Substitutions in a helical minibinder against a Burkholderiales GTP-binding protein

The target is a GTP-binding protein from Burkholderiales, possibly just one domain of it: MTLDHHPLAKDFPELKDKIHTLKTSDAHFARLEREYEDLDKAIVRLETGIEHSSAADFESKKLRRVALKDELYALLKA

The starting design is a 90-residue minibinder: SELRKRKKEIMEELIEALRYLLENEPDEDEVEHAYDAMSLIAALDPSFDELYDQLSEASDLYIVGKIDEKEFKKQIEKILKAVEEKLAAQ

The site combines two helical stretches of the target with nearby loops. One stretch presents Lys16, His20, Lys23 and Thr24, and the other Arg34, Glu37, Lys41, Val44, Arg45 and Thr48, while the loops add Leu3, His5 and Ile50. The binder meets this largely polar surface mainly with its second and third helices. All the structures and outcomes here come from a model's predictions, and none from experiment. Each round alters the binder in the best design so far, the incumbent, and is judged against it.

The first round, A43V, leaves the design about as likely to bind, by the model. The binder's Ala43, in helix 2, rests against the target's Lys41 and Val44, with a backbone hydrogen bond to Arg45. Valine keeps all of this without finding a new partner, while the binder's Leu3 and Leu44 slip away from the target's Ile50. The starting design remains the incumbent.

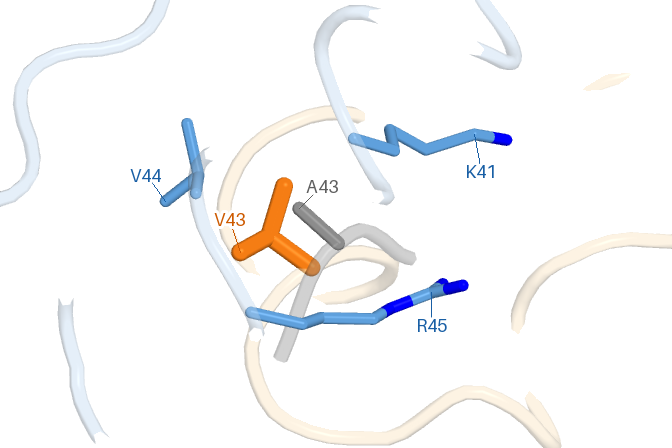
A43V beside the target's Lys41, Val44 and Arg45, with the old side chain gray, the new one orange and target residues blue. Each close-up shows one of several predicted models, with close polar atoms joined by dashes; the text goes by what most predictions agree on, which may be fewer bonds.

A43I also makes no real difference to the predicted chance of binding. Isoleucine retains alanine's contacts and reaches the target's His5, but the binder's Leu44 again loses the target's Ile50. A branched side chain seems to fit here at no net profit, so alanine stays.

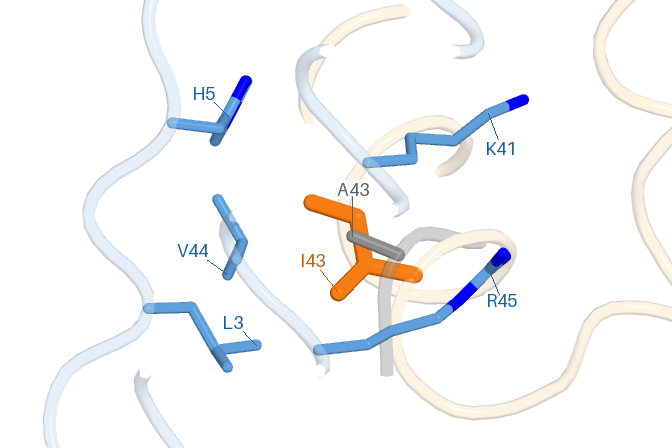
A43I with the target's Leu3, His5, Lys41, Val44 and Arg45.

With A42L, the model finds binding far less likely. The binder's Ala42 makes a backbone hydrogen bond to the target's Arg45, and with leucine there the complex has no reliable predicted arrangement. I suspect that a backbone this close to the target leaves little room for a large side chain. The substitution is dropped.

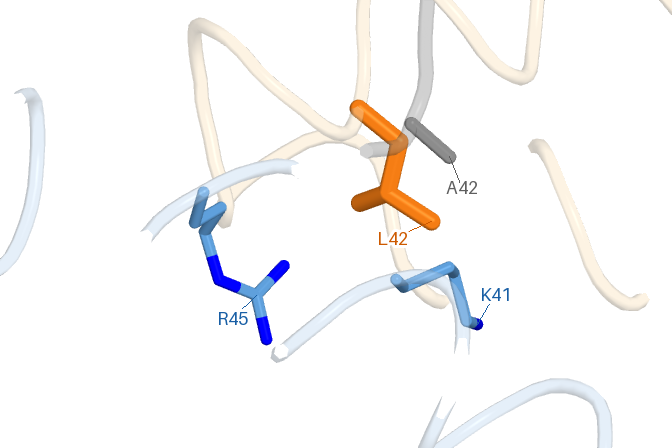
A42L near the target's Lys41 and Arg45.

E32L+V64L is far less likely to bind, by the model, and is discarded. The binder's Glu32, in helix 2, has a salt bridge to the target's Lys16 and a hydrogen bond to His20, and Val64, in helix 3, leans on that histidine. The variant cannot be placed with confidence. Leucine cannot replace glutamate's polar interactions, but crowding at 64 is also possible, and this round cannot separate the two.

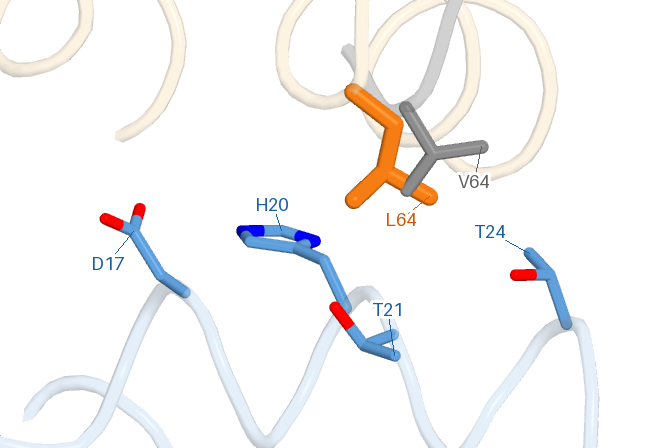
V64L among the target's Asp17, His20, Thr21 and Thr24.

The predicted odds of binding hold steady with I63L. Either isomer lies against the target's His20 from helix 3, so the exact branching appears to matter little. The binder's Asp36 picks up a backbone hydrogen bond with the target's His5, but the incumbent stands.

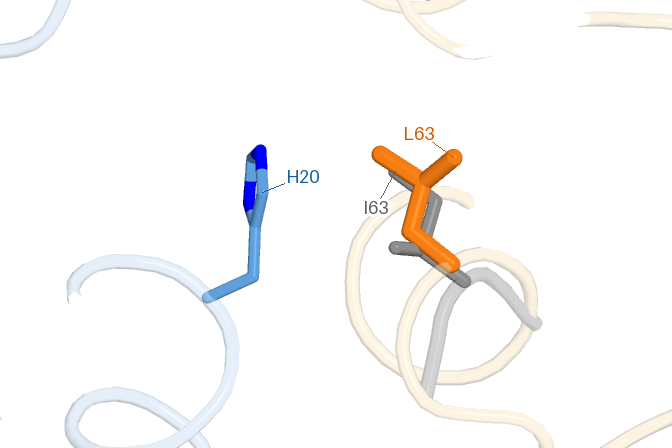
I63L next to the target's His20.

L40F+D53Y comes out about as likely to bind as the incumbent in the model. In helix 2, Phe40 keeps leucine's contact with the target's Leu3 but loses His5. In helix 3, Tyr53 gives up aspartate's salt bridge to the target's Arg34, instead lying along Arg34, Glu37 and Asp38 and hydrogen bonding to Asp38 and Lys41. The binder's Asp29 also loses its salt bridge to the target's Lys16. Gains and losses may cancel, and neither substitution is kept.

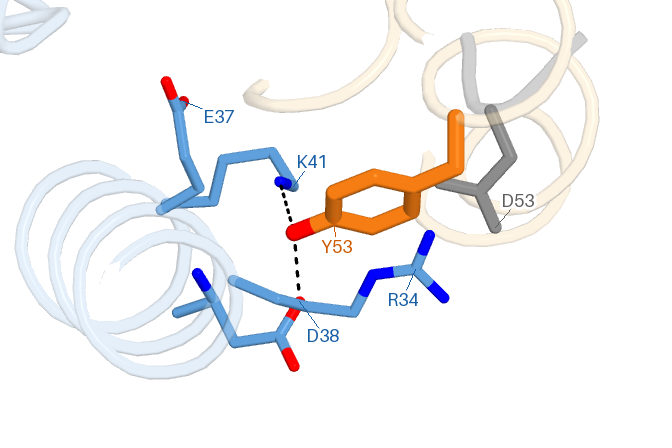
D53Y with the target's Arg34, Glu37, Asp38 and Lys41.

S39F makes the design more likely to bind, by the model. The binder's Ser39, in helix 2, only grazes the target's His5 and Lys41, whereas phenylalanine settles against His5, Asp40 and Lys41. The ring plausibly fills space that serine left empty, since even charged residues offer methylene groups to pack against. The binder's Tyr35 shifts from the target's His20 to His5, and the Asp29 salt bridge to the target's Lys16 and the Glu32 hydrogen bond to its His20 both go. This becomes the incumbent.

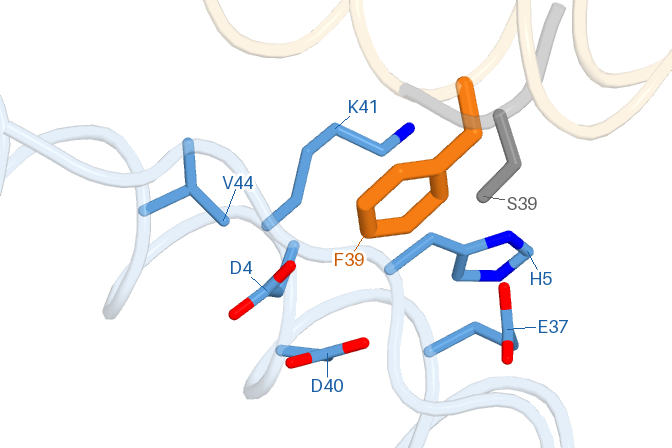
S39F among the target's Asp4, His5, Glu37, Asp40, Lys41 and Val44.

By the model, L44R is less likely to bind. The binder's Leu44, in helix 2, now sits against the target's Leu3, Thr48 and Ile50, and arginine keeps only Ile50. The binder's helix 1 also loses its hold on these residues. A charged group probably suits this mostly nonpolar patch poorly, and leucine is retained.

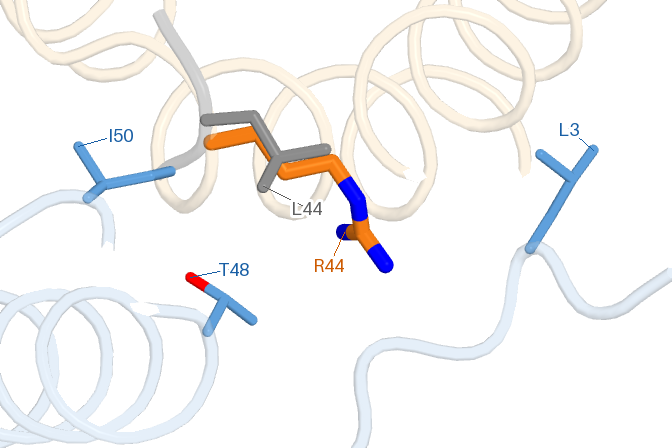
L44R facing the target's Leu3, Thr48 and Ile50.

P46L+I63V is more likely to bind, by the model, and takes over as incumbent. Both helix 3 positions keep their target partners, Arg45 for Leu46 and His20 for Val63. Elsewhere the binder loses packing on the target's Ile50 and the backbone hydrogen bond from Ala42 to the target's Arg45, so the contacts do not explain the gain. Replacing proline could relax the helix, but neither substitution is tested alone.

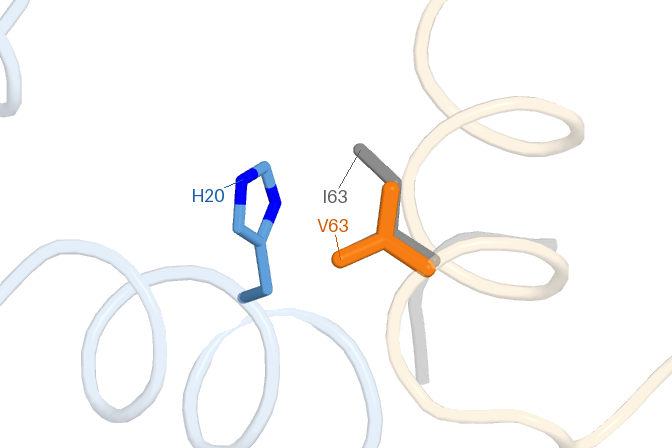
I63V beside the target's His20.

A43F makes binding far less likely in the model and is rejected. Where the binder's alanine fits against the target's Lys41 and Val44, phenylalanine leaves no dependable complex to inspect. Valine and isoleucine were tolerated in the starting design, so the ring may exceed the available space, particularly with Phe39 now a helical turn away.

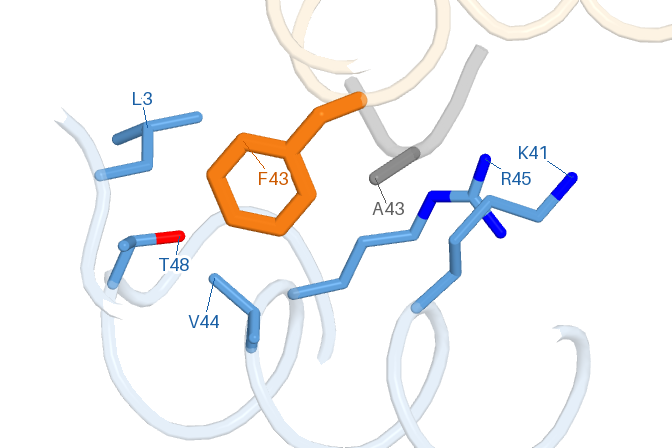
A43F with the target's Leu3, Lys41, Val44, Arg45 and Thr48.

After K70E, the predicted likelihood of binding is essentially unchanged. Position 70, in the binder's helix 4, makes no consistent contact with the target as either lysine or glutamate, which presumably explains why reversing its charge matters so little. Lysine stays.

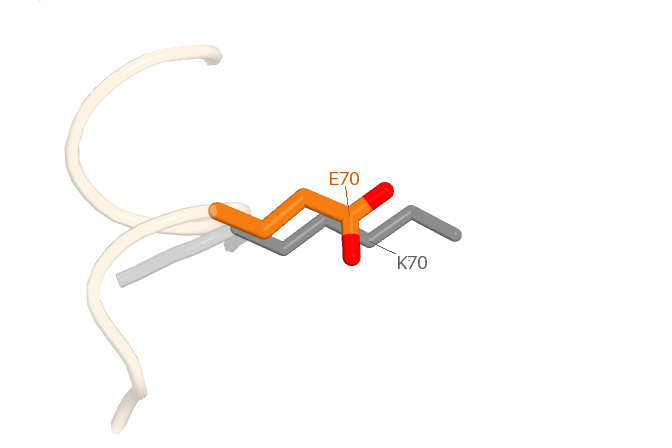
K70E, with no target residue near enough to be drawn.

L46Y+Y52Q is neither more nor less likely to bind, by the model. Tyr46 still lies on the target's Arg45 and adds a hydrogen bond to Glu51. Gln52, also in helix 3, trades tyrosine's hydrogen bond to the target's Glu37 and its packing on Lys41 for a hydrogen bond to Lys41. The binder's Tyr35 takes over the bond to Glu37, which may soften that loss. The pair is not adopted.

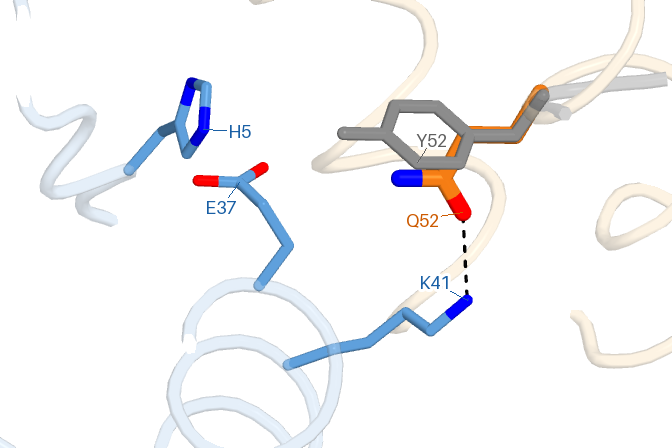
Y52Q near the target's His5, Glu37 and Lys41.

The model rates D60S about as likely to bind as the incumbent. The binder's Asp60, in helix 3, hydrogen bonds to the target's His20 and forms a salt bridge with Lys23. Serine hydrogen bonds to both, and the binder's Val64 gains contact with the target's Thr21. The charge seems dispensable when a small polar group serves the same partners, but aspartate is kept.

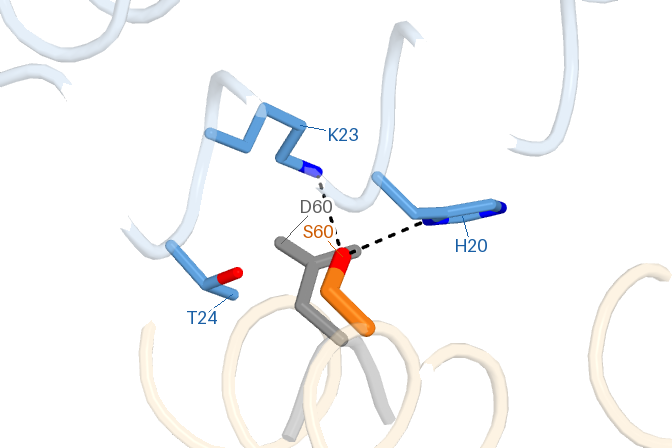
D60S with the target's His20, Lys23 and Thr24.

L46F leaves the design less likely to bind, by the model, and is set aside. Phenylalanine lies on the target's Arg45 as leucine does, and the contacts lost when Leu46 and Val63 arrived actually return, so contacts give no clear reason for the decline. Tyrosine's bond to the target's Glu51 might offset an otherwise awkward ring, though that variant also carried Y52Q.

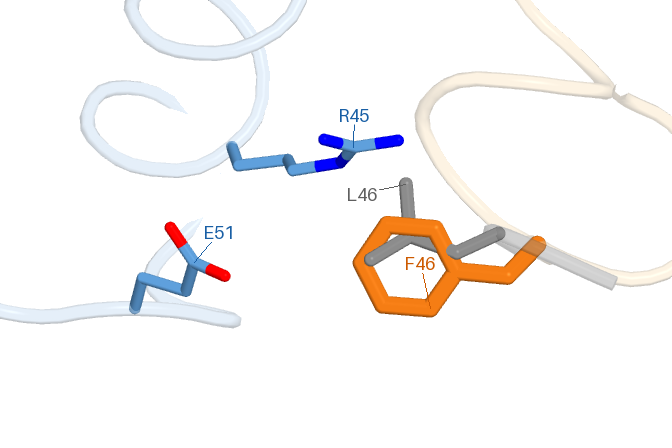
L46F beside the target's Arg45 and Glu51.

For D36E+A43L, the model makes binding far less likely. In helix 2, Glu36 preserves aspartate's hydrogen bond to the target's His5, and Leu43 extends alanine's contacts to the target's Arg45. However, the binder's Phe39 loses the target's Asp40, and the binder's Leu3 loses the target's Thr48. Crowding at 43 would agree with A43F, but the longer acid at 36 could contribute. Both are discarded.

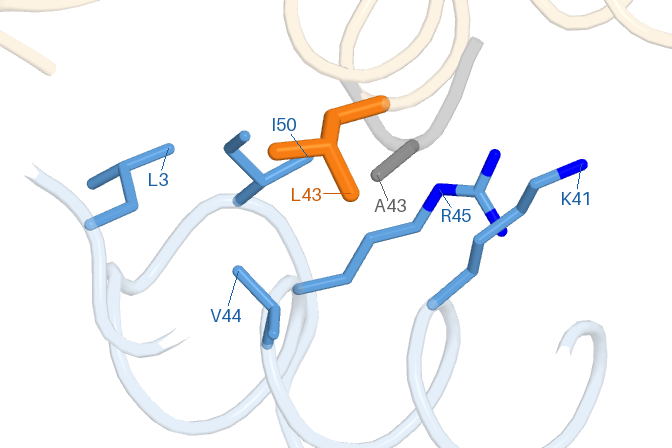
A43L among the target's Leu3, Lys41, Val44, Arg45 and Ile50.

With L40K, the design is more likely to bind, by the model. The binder's Leu40 currently touches the target's Leu3 and Asp4, and lysine keeps only Leu3. Meanwhile the binder's Phe39 reaches the target's Val44, and the binder's Tyr35 hydrogen bonds to the target's Glu37. Lysine's flexible chain may let these neighbours settle, and its charge may suit the nearby Asp4, although no salt bridge appears. This is the new incumbent.

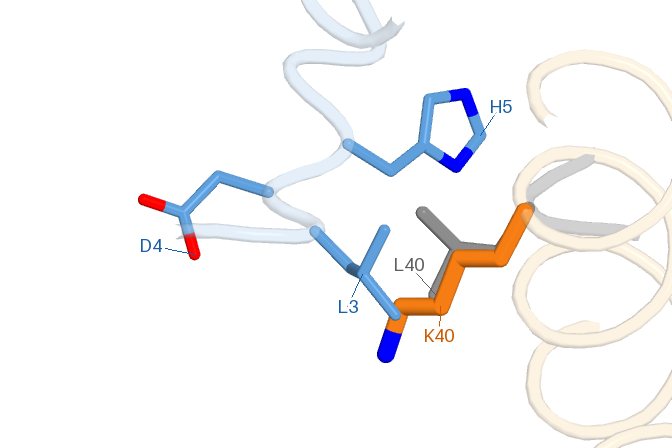
L40K near the target's Leu3, Asp4 and His5.

E32Q is far less likely to bind, by the model, and is not kept. The binder's Glu32 forms a salt bridge with the target's Lys16, whereas glutamine merely brushes the target's Pro7, and the binder's Ala42 comes away from the target's Lys41. Since glutamine is nearly the same size, the missing charge is the probable cause, consistent with E32L+V64L.

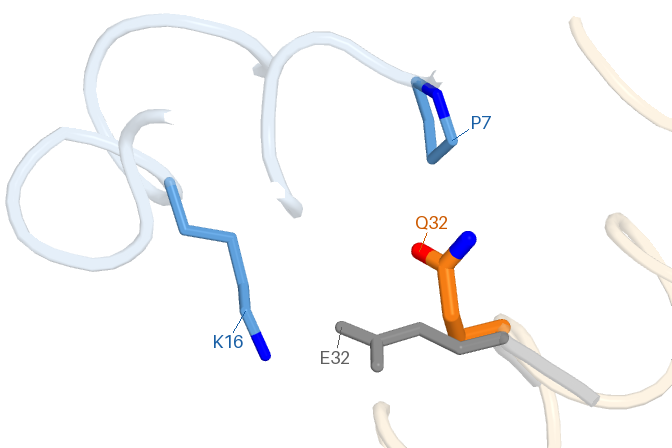
E32Q with the target's Pro7 and Lys16.

The best design carries S39F+L40K+P46L+I63V. By the model it is far more likely to bind than the start, and its interface is predicted with confidence: SELRKRKKEIMEELIEALRYLLENEPDEDEVEHAYDAMFKIAALDLSFDELYDQLSEASDLYVVGKIDEKEFKKQIEKILKAVEEKLAAQ

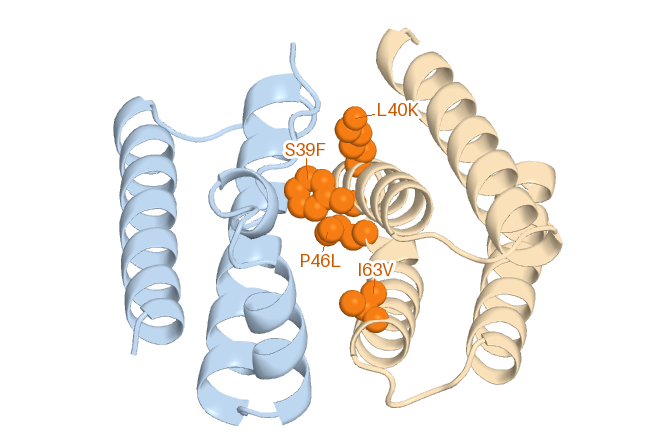
The whole final complex, with the target pale blue, the binder pale orange and the side chains that differ from the start as orange spheres.

For this target, the predictions favor a binder whose helix 2 offers an acid at 32 for the target's Lys16 and a phenylalanine at 39 against the target's His5, Asp40, Lys41 and Val44. They favor lysine at binder position 40 and nonpolar leucine at 44, both beside the target's Leu3, and alanine at 42 and 43, where the fit appears tight. On helix 3 they favor leucine at 46 together with valine at 63, a small polar residue at 60 for the target's His20 and Lys23, and aliphatic side chains at 63 and 64 against that histidine. They argue against neutralizing 32, against leucine at 42, arginine at 44 and phenylalanine at 43 or 46, and against assuming that extra contacts alone improve the predicted chance of binding.